A methionine sat midway along one of the target's strands, with three hydrophobic side chains of the starting binder gathered around it. The target was a discoidin domain-containing protein from Phocaeicola, possibly just one domain of it, and the binder was an 86-residue minibinder. All the structures and effects described here were computed, so treat them as plausible but untested predictions.

Target sequence: MFICPSRKARIKDYQPDAAYATTVRMYNPNTEAWDILYTELGGATQLEGKREGNRIVQTEINEKNIQWVFSEITATSFRWQRMVKCPDDTWETEAELFAVRR

Starting binder: MIKEILKALGVKKSNEKPEEDFDLPSPELASPKSPDVNIRKIGKNTYRVVIRKEGETEVYDMTREEVLALLAFLPGAPEVFKDRLQ

Backbone model:
Amino acid sequence: MFICPSRKARIKDYQPDAAYATTVRMYNPNTEAWDILYTELGGATQLEGKREGNRIVQTEINEKNIQWVFSEITATSFRWQRMVKCPDDTWETEAELFAVRR
Amino acid sequence: MIKEILKALGVKKSNEKPEEDFDLPSPELASPKSPDVNIRKIGKNTYRVVIRKEGETEVYDMTREEVLALLAFLPGAPEVFKDRLQ
Repeated sequence: MFICPSRKARIKDYQPDAAYATTVRMYNPNTEAWDILYTELGGATQLEGKREGNRIVQTEINEKNIQWVFSEITATSFRWQRMVKCPDDTWETEAELFAVRR
Repeated sequence: MIKEILKALGVKKSNEKPEEDFDLPSPELASPKSPDVNIRKIGKNTYRVVIRKEGETEVYDMTREEVLALLAFLPGAPEVFKDRLQ
């Protein structure tokens, strides 16, 4: 039985502890993408970031069925989703947040 | 912390405006304490480093060695990025 790993019922309540995180991004012209390192307490995640239309899609390097997607982007806000590719090739939102600059 | 590191390195702040943020929004928008360091090569030995934290944006034009010195203070960053600065 193939079950998509998800705790979707609690997605809106989950927030990373961004107070202890740092993102480093460097443009890579050879891949025409951004090399990204996100560090936080307890771990680090490497991603490759690309603009896709009005979205920015960051794909984890070591787990390509996981993407961090920025969408609904304005000068002061965006939607962020951690998305997981399920065995049936559909993408499901595992976690999301909405950010507003103030 | 990052500003103190840049001051210790003697890096001069640039008056250039950063590019439009639409290309790569920062988690800093959701958590002002979480800095975002965006690095782009703009010349032979010149890298533009855009730092966002607590609603502020600062731009620095740095040499390869200055970028490496900054990355040394960021956990895991030298191993990921040092070969990209060649």

That methionine was the target's M26. The binder's first strand paired with the strand carrying it, and the binder's third helix lay over the target's V24, M26 and L37. A long binder loop reached across a second patch, around the target's W34, F70 and F78. Each design was made from the current lead, the best one so far, and compared with it.

With P35V, the binder was expected to bind more tightly. This position in the binder's first strand had rested against the target's T22 and made a backbone hydrogen bond with T23. Valine gave up the T22 contact but paired with both A21 and T23. Proline lacks a backbone NH, whereas valine has one and suits strands, so the likely gain was fuller strand pairing. Although the binder's S34 and R84 lost hydrogen bonds to the target's backbone, this became the current lead.

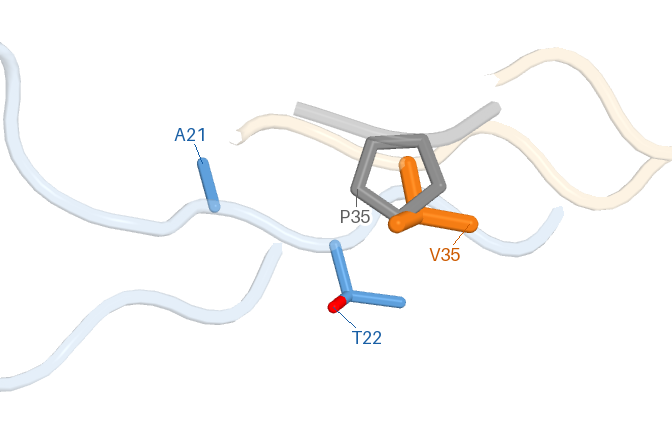
P35V beside the target's A21 and T22, with the old side chain gray, the new one orange and target residues blue. These views use one predicted model apiece and draw its polar contacts as dashes; the text follows the consensus of the predictions, so the two can differ.

P27L plus V80F — predicted call: no difference. In the binder's loop, proline had only grazed the target's T23 and Y38, while leucine reached W80. In the helix, phenylalanine kept valine's contacts with the target's L37 and Q46 and added D35, I36 and I61. The extra contact brought no evident benefit, and neither substitution was kept.

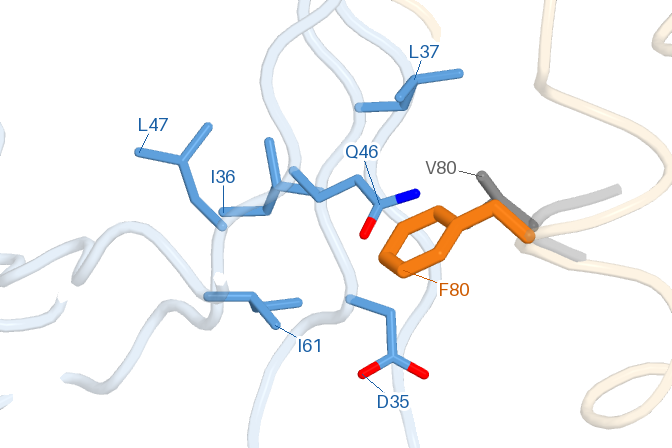
V80F among the target's D35, I36, L37, Q46 and I61.

The binder was then altered by V80F alone, and its modelled grip stayed about as it was. The ring again spread onto the target's D35, I36 and I61, and the binder's F81 again lost touch with I36. The larger side chain may partly have taken over its neighbor's job. V80 stayed.

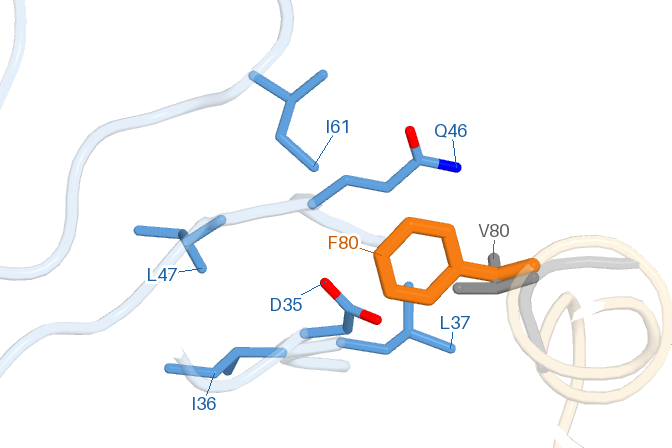
V80F on its own, near the target's I36, L37 and Q46.

With I39F and F81Q, the binder was expected to bind far less tightly. Binder position 39 kept its backbone bonds to the target's R25 and Y27 and its contact with M26, and added V24. The binder's F81 had covered the target's V24, M26, D35, I36 and L37, but glutamine touched only L37. Putting a polar side chain on that largely greasy surface was a plausible cause, though crowding by the new ring at 39 could also have contributed.

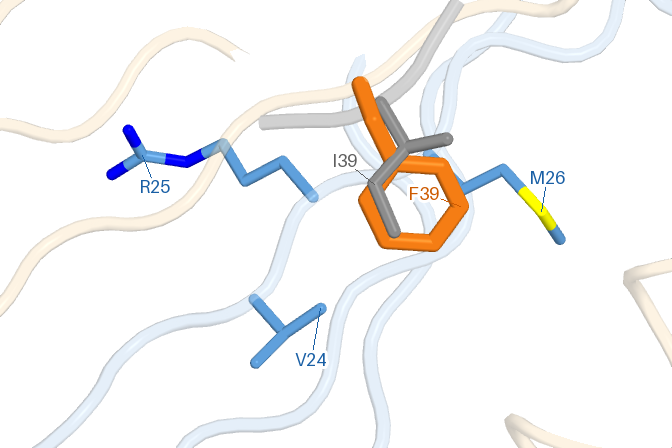
I39F next to the target's V24, R25 and M26.

L85N — predicted call: much worse. The leucine, just past the binder's third helix, had rested on the target's M26, and asparagine made no lasting contact with the target. An amide is a poor partner for methionine's nonpolar side chain, so the loss probably came from removing hydrophobic cover there.

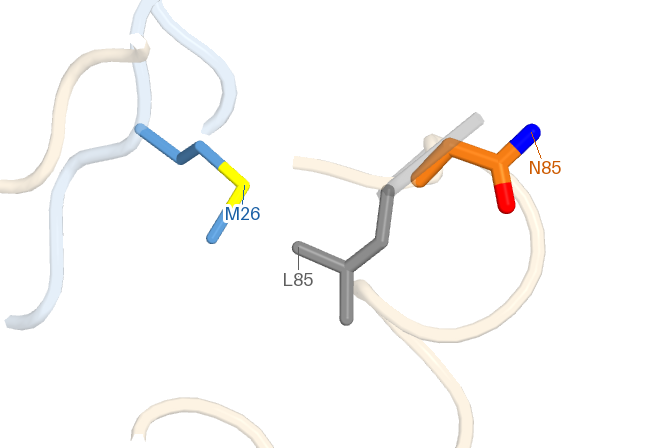
L85N and the target's M26.

Changing the binder by K33Y left its computed grip much the same. Lysine had lain against the target's Y20, and tyrosine settled on A18 and A19 instead, while the binder's N38 slipped off the target's R25. This looked like an even trade along the target's loop, and the current lead stood.

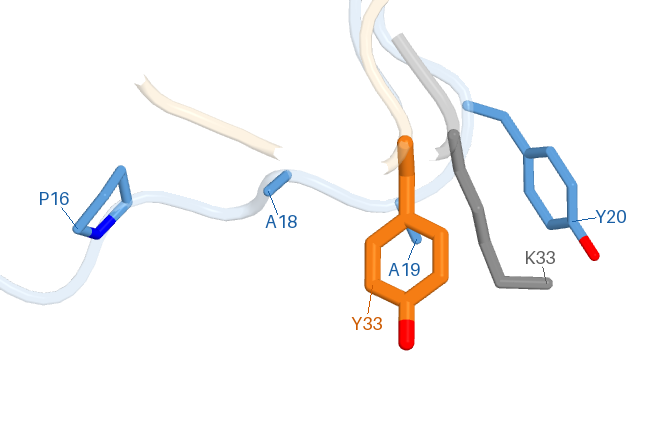
K33Y beside the target's P16, A18, A19 and Y20.

With L74A, the binder was expected to bind about as tightly. This binder loop leucine had only brushed the target's V24, and alanine was similarly marginal near T22 and V24. The binder's F73 moved onto both as its V37 lost V24, perhaps making up for the smaller side chain. The substitution was not kept.

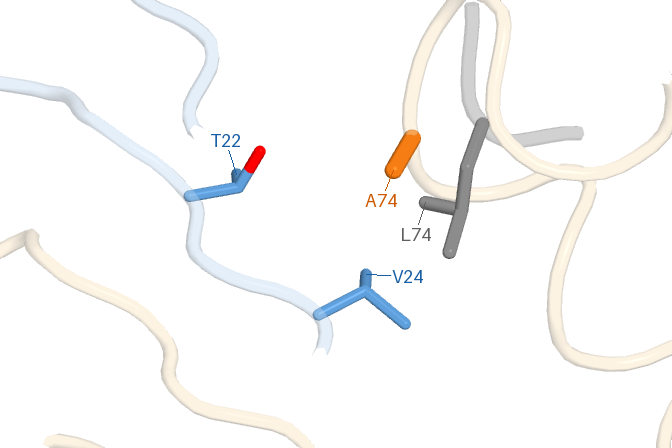
L74A near the target's T22 and V24.

V35N plus F81L — predicted call: worse. Asparagine preserved the binder's backbone pairing with the target's A21 and T23, and added packing and a hydrogen bond with T22. Leucine at 81 held on to the target's V24 but lost M26, D35, I36 and L37. That shrunken footprint was my main suspect, although asparagine also favors strands less than valine does, and the two effects could not be separated.

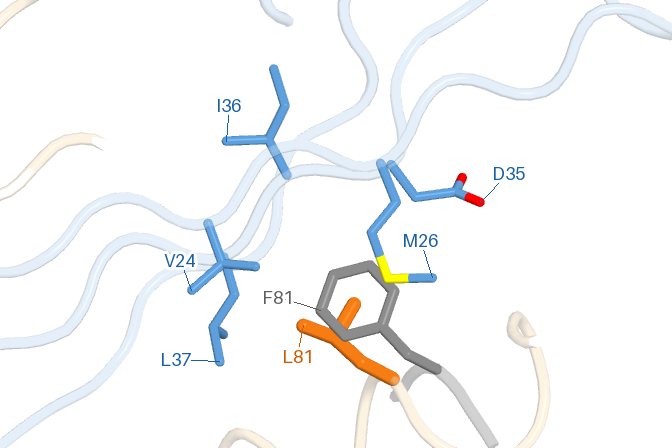
F81L with the target's V24, M26, D35, I36 and L37.

The binder was altered by F22L and F81W, and its predicted grip loosened. The binder's F22 had been only just within reach of the target's R25, and leucine found no steady partner. Tryptophan at 81 touched the same target residues as phenylalanine, but the binder shifted, and its I39 lost the backbone bond to the target's Y27. The bulkier ring may have pushed the strands out of alignment, though F22L could share the blame.

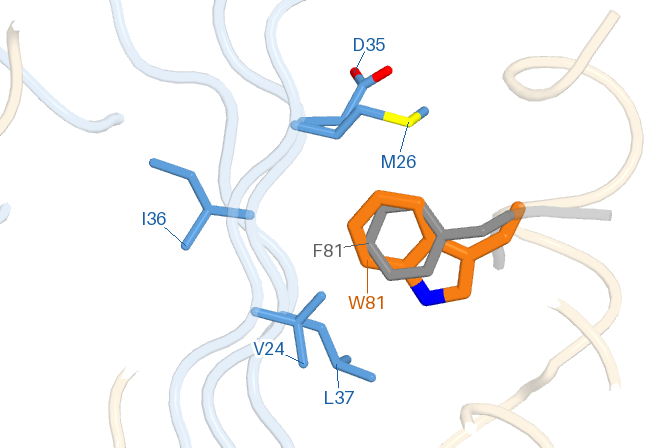
F81W against the target's V24, M26, D35, I36 and L37.

With P27L and S31N, the binder was expected to bind more tightly. Where proline had made only glancing contact, leucine lay against the target's F70 and W80, natural aromatic partners for it. Serine had skimmed the target's A18 and A19, whereas asparagine hydrogen-bonded to the A19 backbone. The binder's F22 also gained the target's W34, and its L29 gained A99 and V100, suggesting a better-seated loop. P27L had shown no benefit alongside V80F, and S31N was not tried alone, so the credit belonged to the pair. Both joined P35V in the current lead.

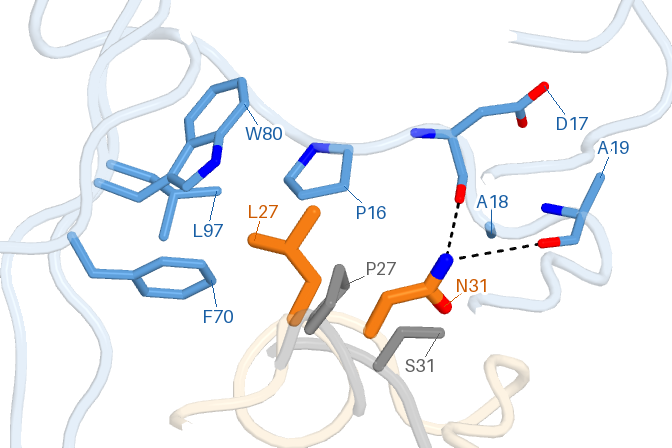
P27L and S31N with the target's A18, A19, F70, W80 and L97.

K53E — predicted call: no difference. Neither side chain at this spot in the binder's second strand made lasting contact with the target, which probably explained why reversing the charge mattered so little. The binder's L29 lost the target's V100, and the current lead was unchanged.

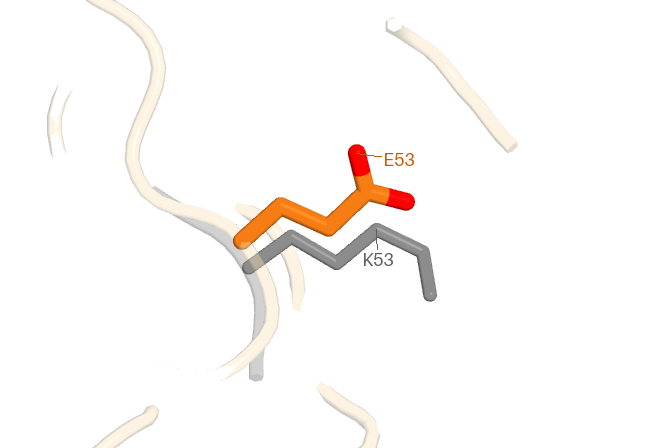
K53E, with no target residue close enough to be drawn.

Altering the binder by K33G kept its modelled grip roughly as it was. Lysine had leaned on the target's A19 and Y20, while glycine scarcely reached Y20. The binder's N31 lost its hydrogen bond to the target's A19, and its E28 gained a salt bridge with the target's R101. Taken with K33Y, this suggested a permissive position. K33 stayed.

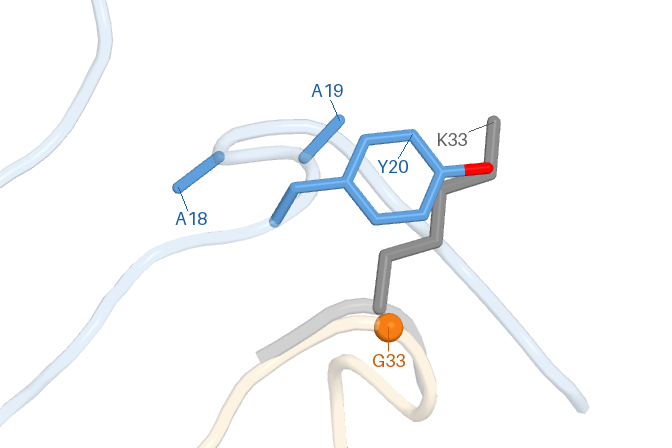
K33G beside the target's A18, A19 and Y20.

With E19P and A30L, the binder was expected to bind about as tightly as before. Binder position 19 had no steady target contact either way. At 30, leucine kept alanine's contact with the target's L97 and added F78 and W80. Meanwhile the binder's F22 came off the target's W34 and its L29 came off V100, so gains and losses along the loop may have cancelled. Neither was carried forward.

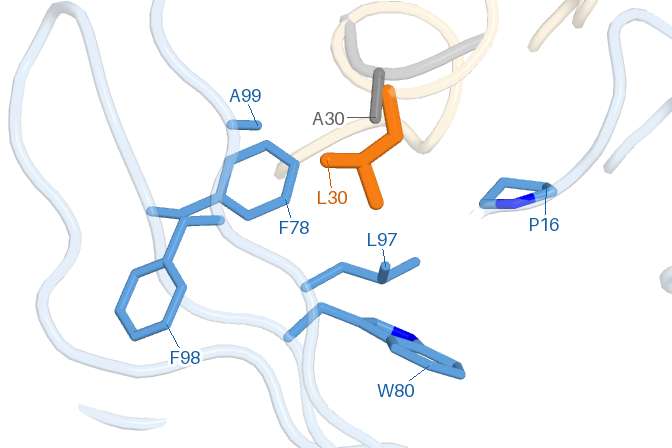
A30L near the target's F78, W80, L97 and A99.

L29M — predicted call: about the same. Methionine matched the binder leucine's contacts with the target's F78, A99, V100 and R101, as might be expected of a similarly sized hydrophobic residue. The bond from the binder's N31 to the target's A19 disappeared again without an evident penalty, hinting that it was not essential. L29 remained.

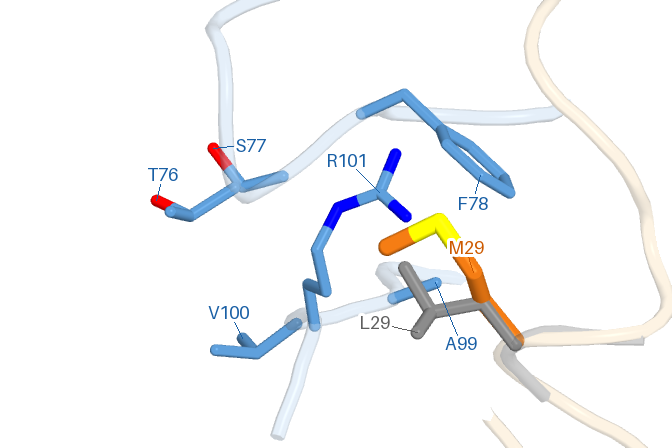
L29M among the target's F78, A99, V100 and R101.

The binder was altered by A77G, which loosened its predicted grip. Alanine and glycine both hardly touched the target's L37, so direct contact did not explain it. Position 77 lay in the binder's third helix, and glycine tends to destabilize helices, which may have unsettled the packing nearby. Amid gains and losses elsewhere, the binder's F81 lost the target's I36 and its N38 lost a hydrogen bond to R25.

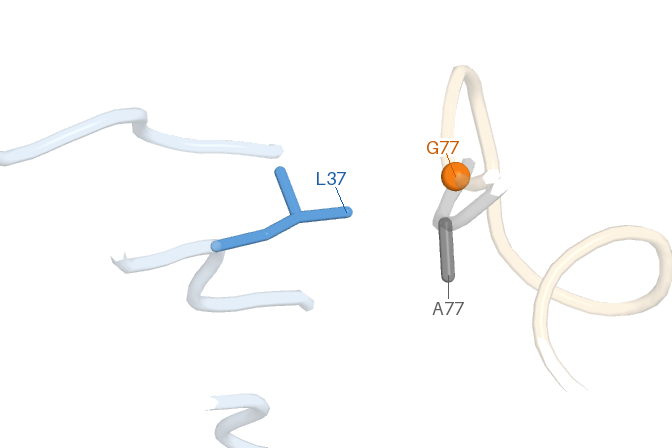
A77G near the target's L37.

With L29I, the binder was expected to bind just about as tightly. Isoleucine retained the target's F78, A99 and R101 and dropped V100. Like L29M, it suggested that this binder position accepted hydrophobic side chains of different shapes. The current lead stood.

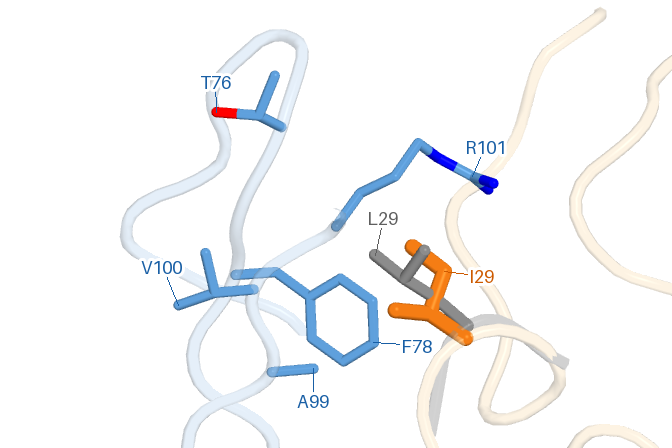
L29I among the target's F78, A99, V100 and R101.

L85V — predicted call: no difference. Valine at this binder position still rested on the target's M26, as leucine had. Set against the large loss with asparagine, this pointed to nonpolar contact mattering more than side-chain length. L85 was retained.

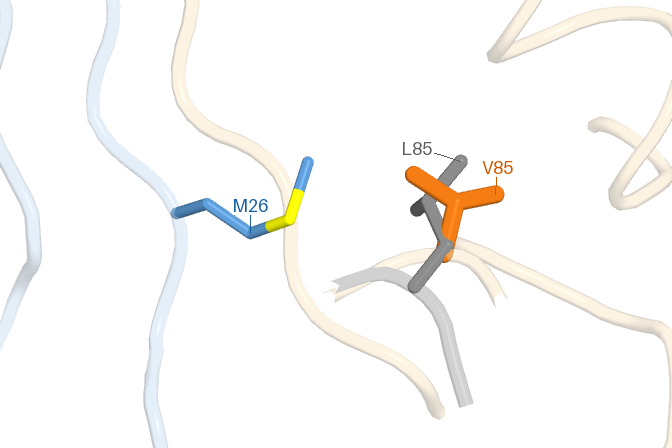
L85V and the target's M26.

The best design overall carried P35V, P27L and S31N. It was predicted to bind better than the starting binder, and its interface was modelled with confidence.

Final binder: MIKEILKALGVKKSNEKPEEDFDLPSLELANPKSVDVNIRKIGKNTYRVVIRKEGETEVYDMTREEVLALLAFLPGAPEVFKDRLQ

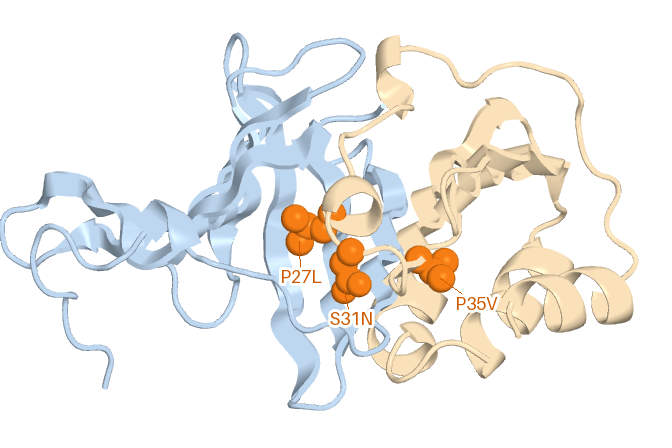
The whole final complex, with the target pale blue, the binder pale orange and the side chains that differ from the start as orange spheres.

For this target, the predictions favored a binder strand in which positions 35, 37 and 39 paired with the target's backbone from A21 to Y27, with valine preferred over proline at 35. Beside that pairing, the binder's D36 and R84 formed salt bridges with the target's R25 and D35 respectively, though neither was varied.

They also favored hydrophobic cover over the target's V24, M26 and L37: isoleucine at binder position 39, phenylalanine at 81, and leucine or valine at 85. Every design that replaced F81 fared worse, although each carried another substitution too. In the binder's loop, the favored arrangement was L27 on the target's F70 and W80 together with N31 near A19, plus leucine, methionine or isoleucine at 29 against F78.

The predictions argued against asparagine at binder position 85, glycine at helix position 77 and, less certainly, a polar, smaller or bulkier residue at 81. The substitutions tried at 33, 53 and 74 made little difference, and extra bulk at 30 or 80 added contacts without a predicted gain in binding.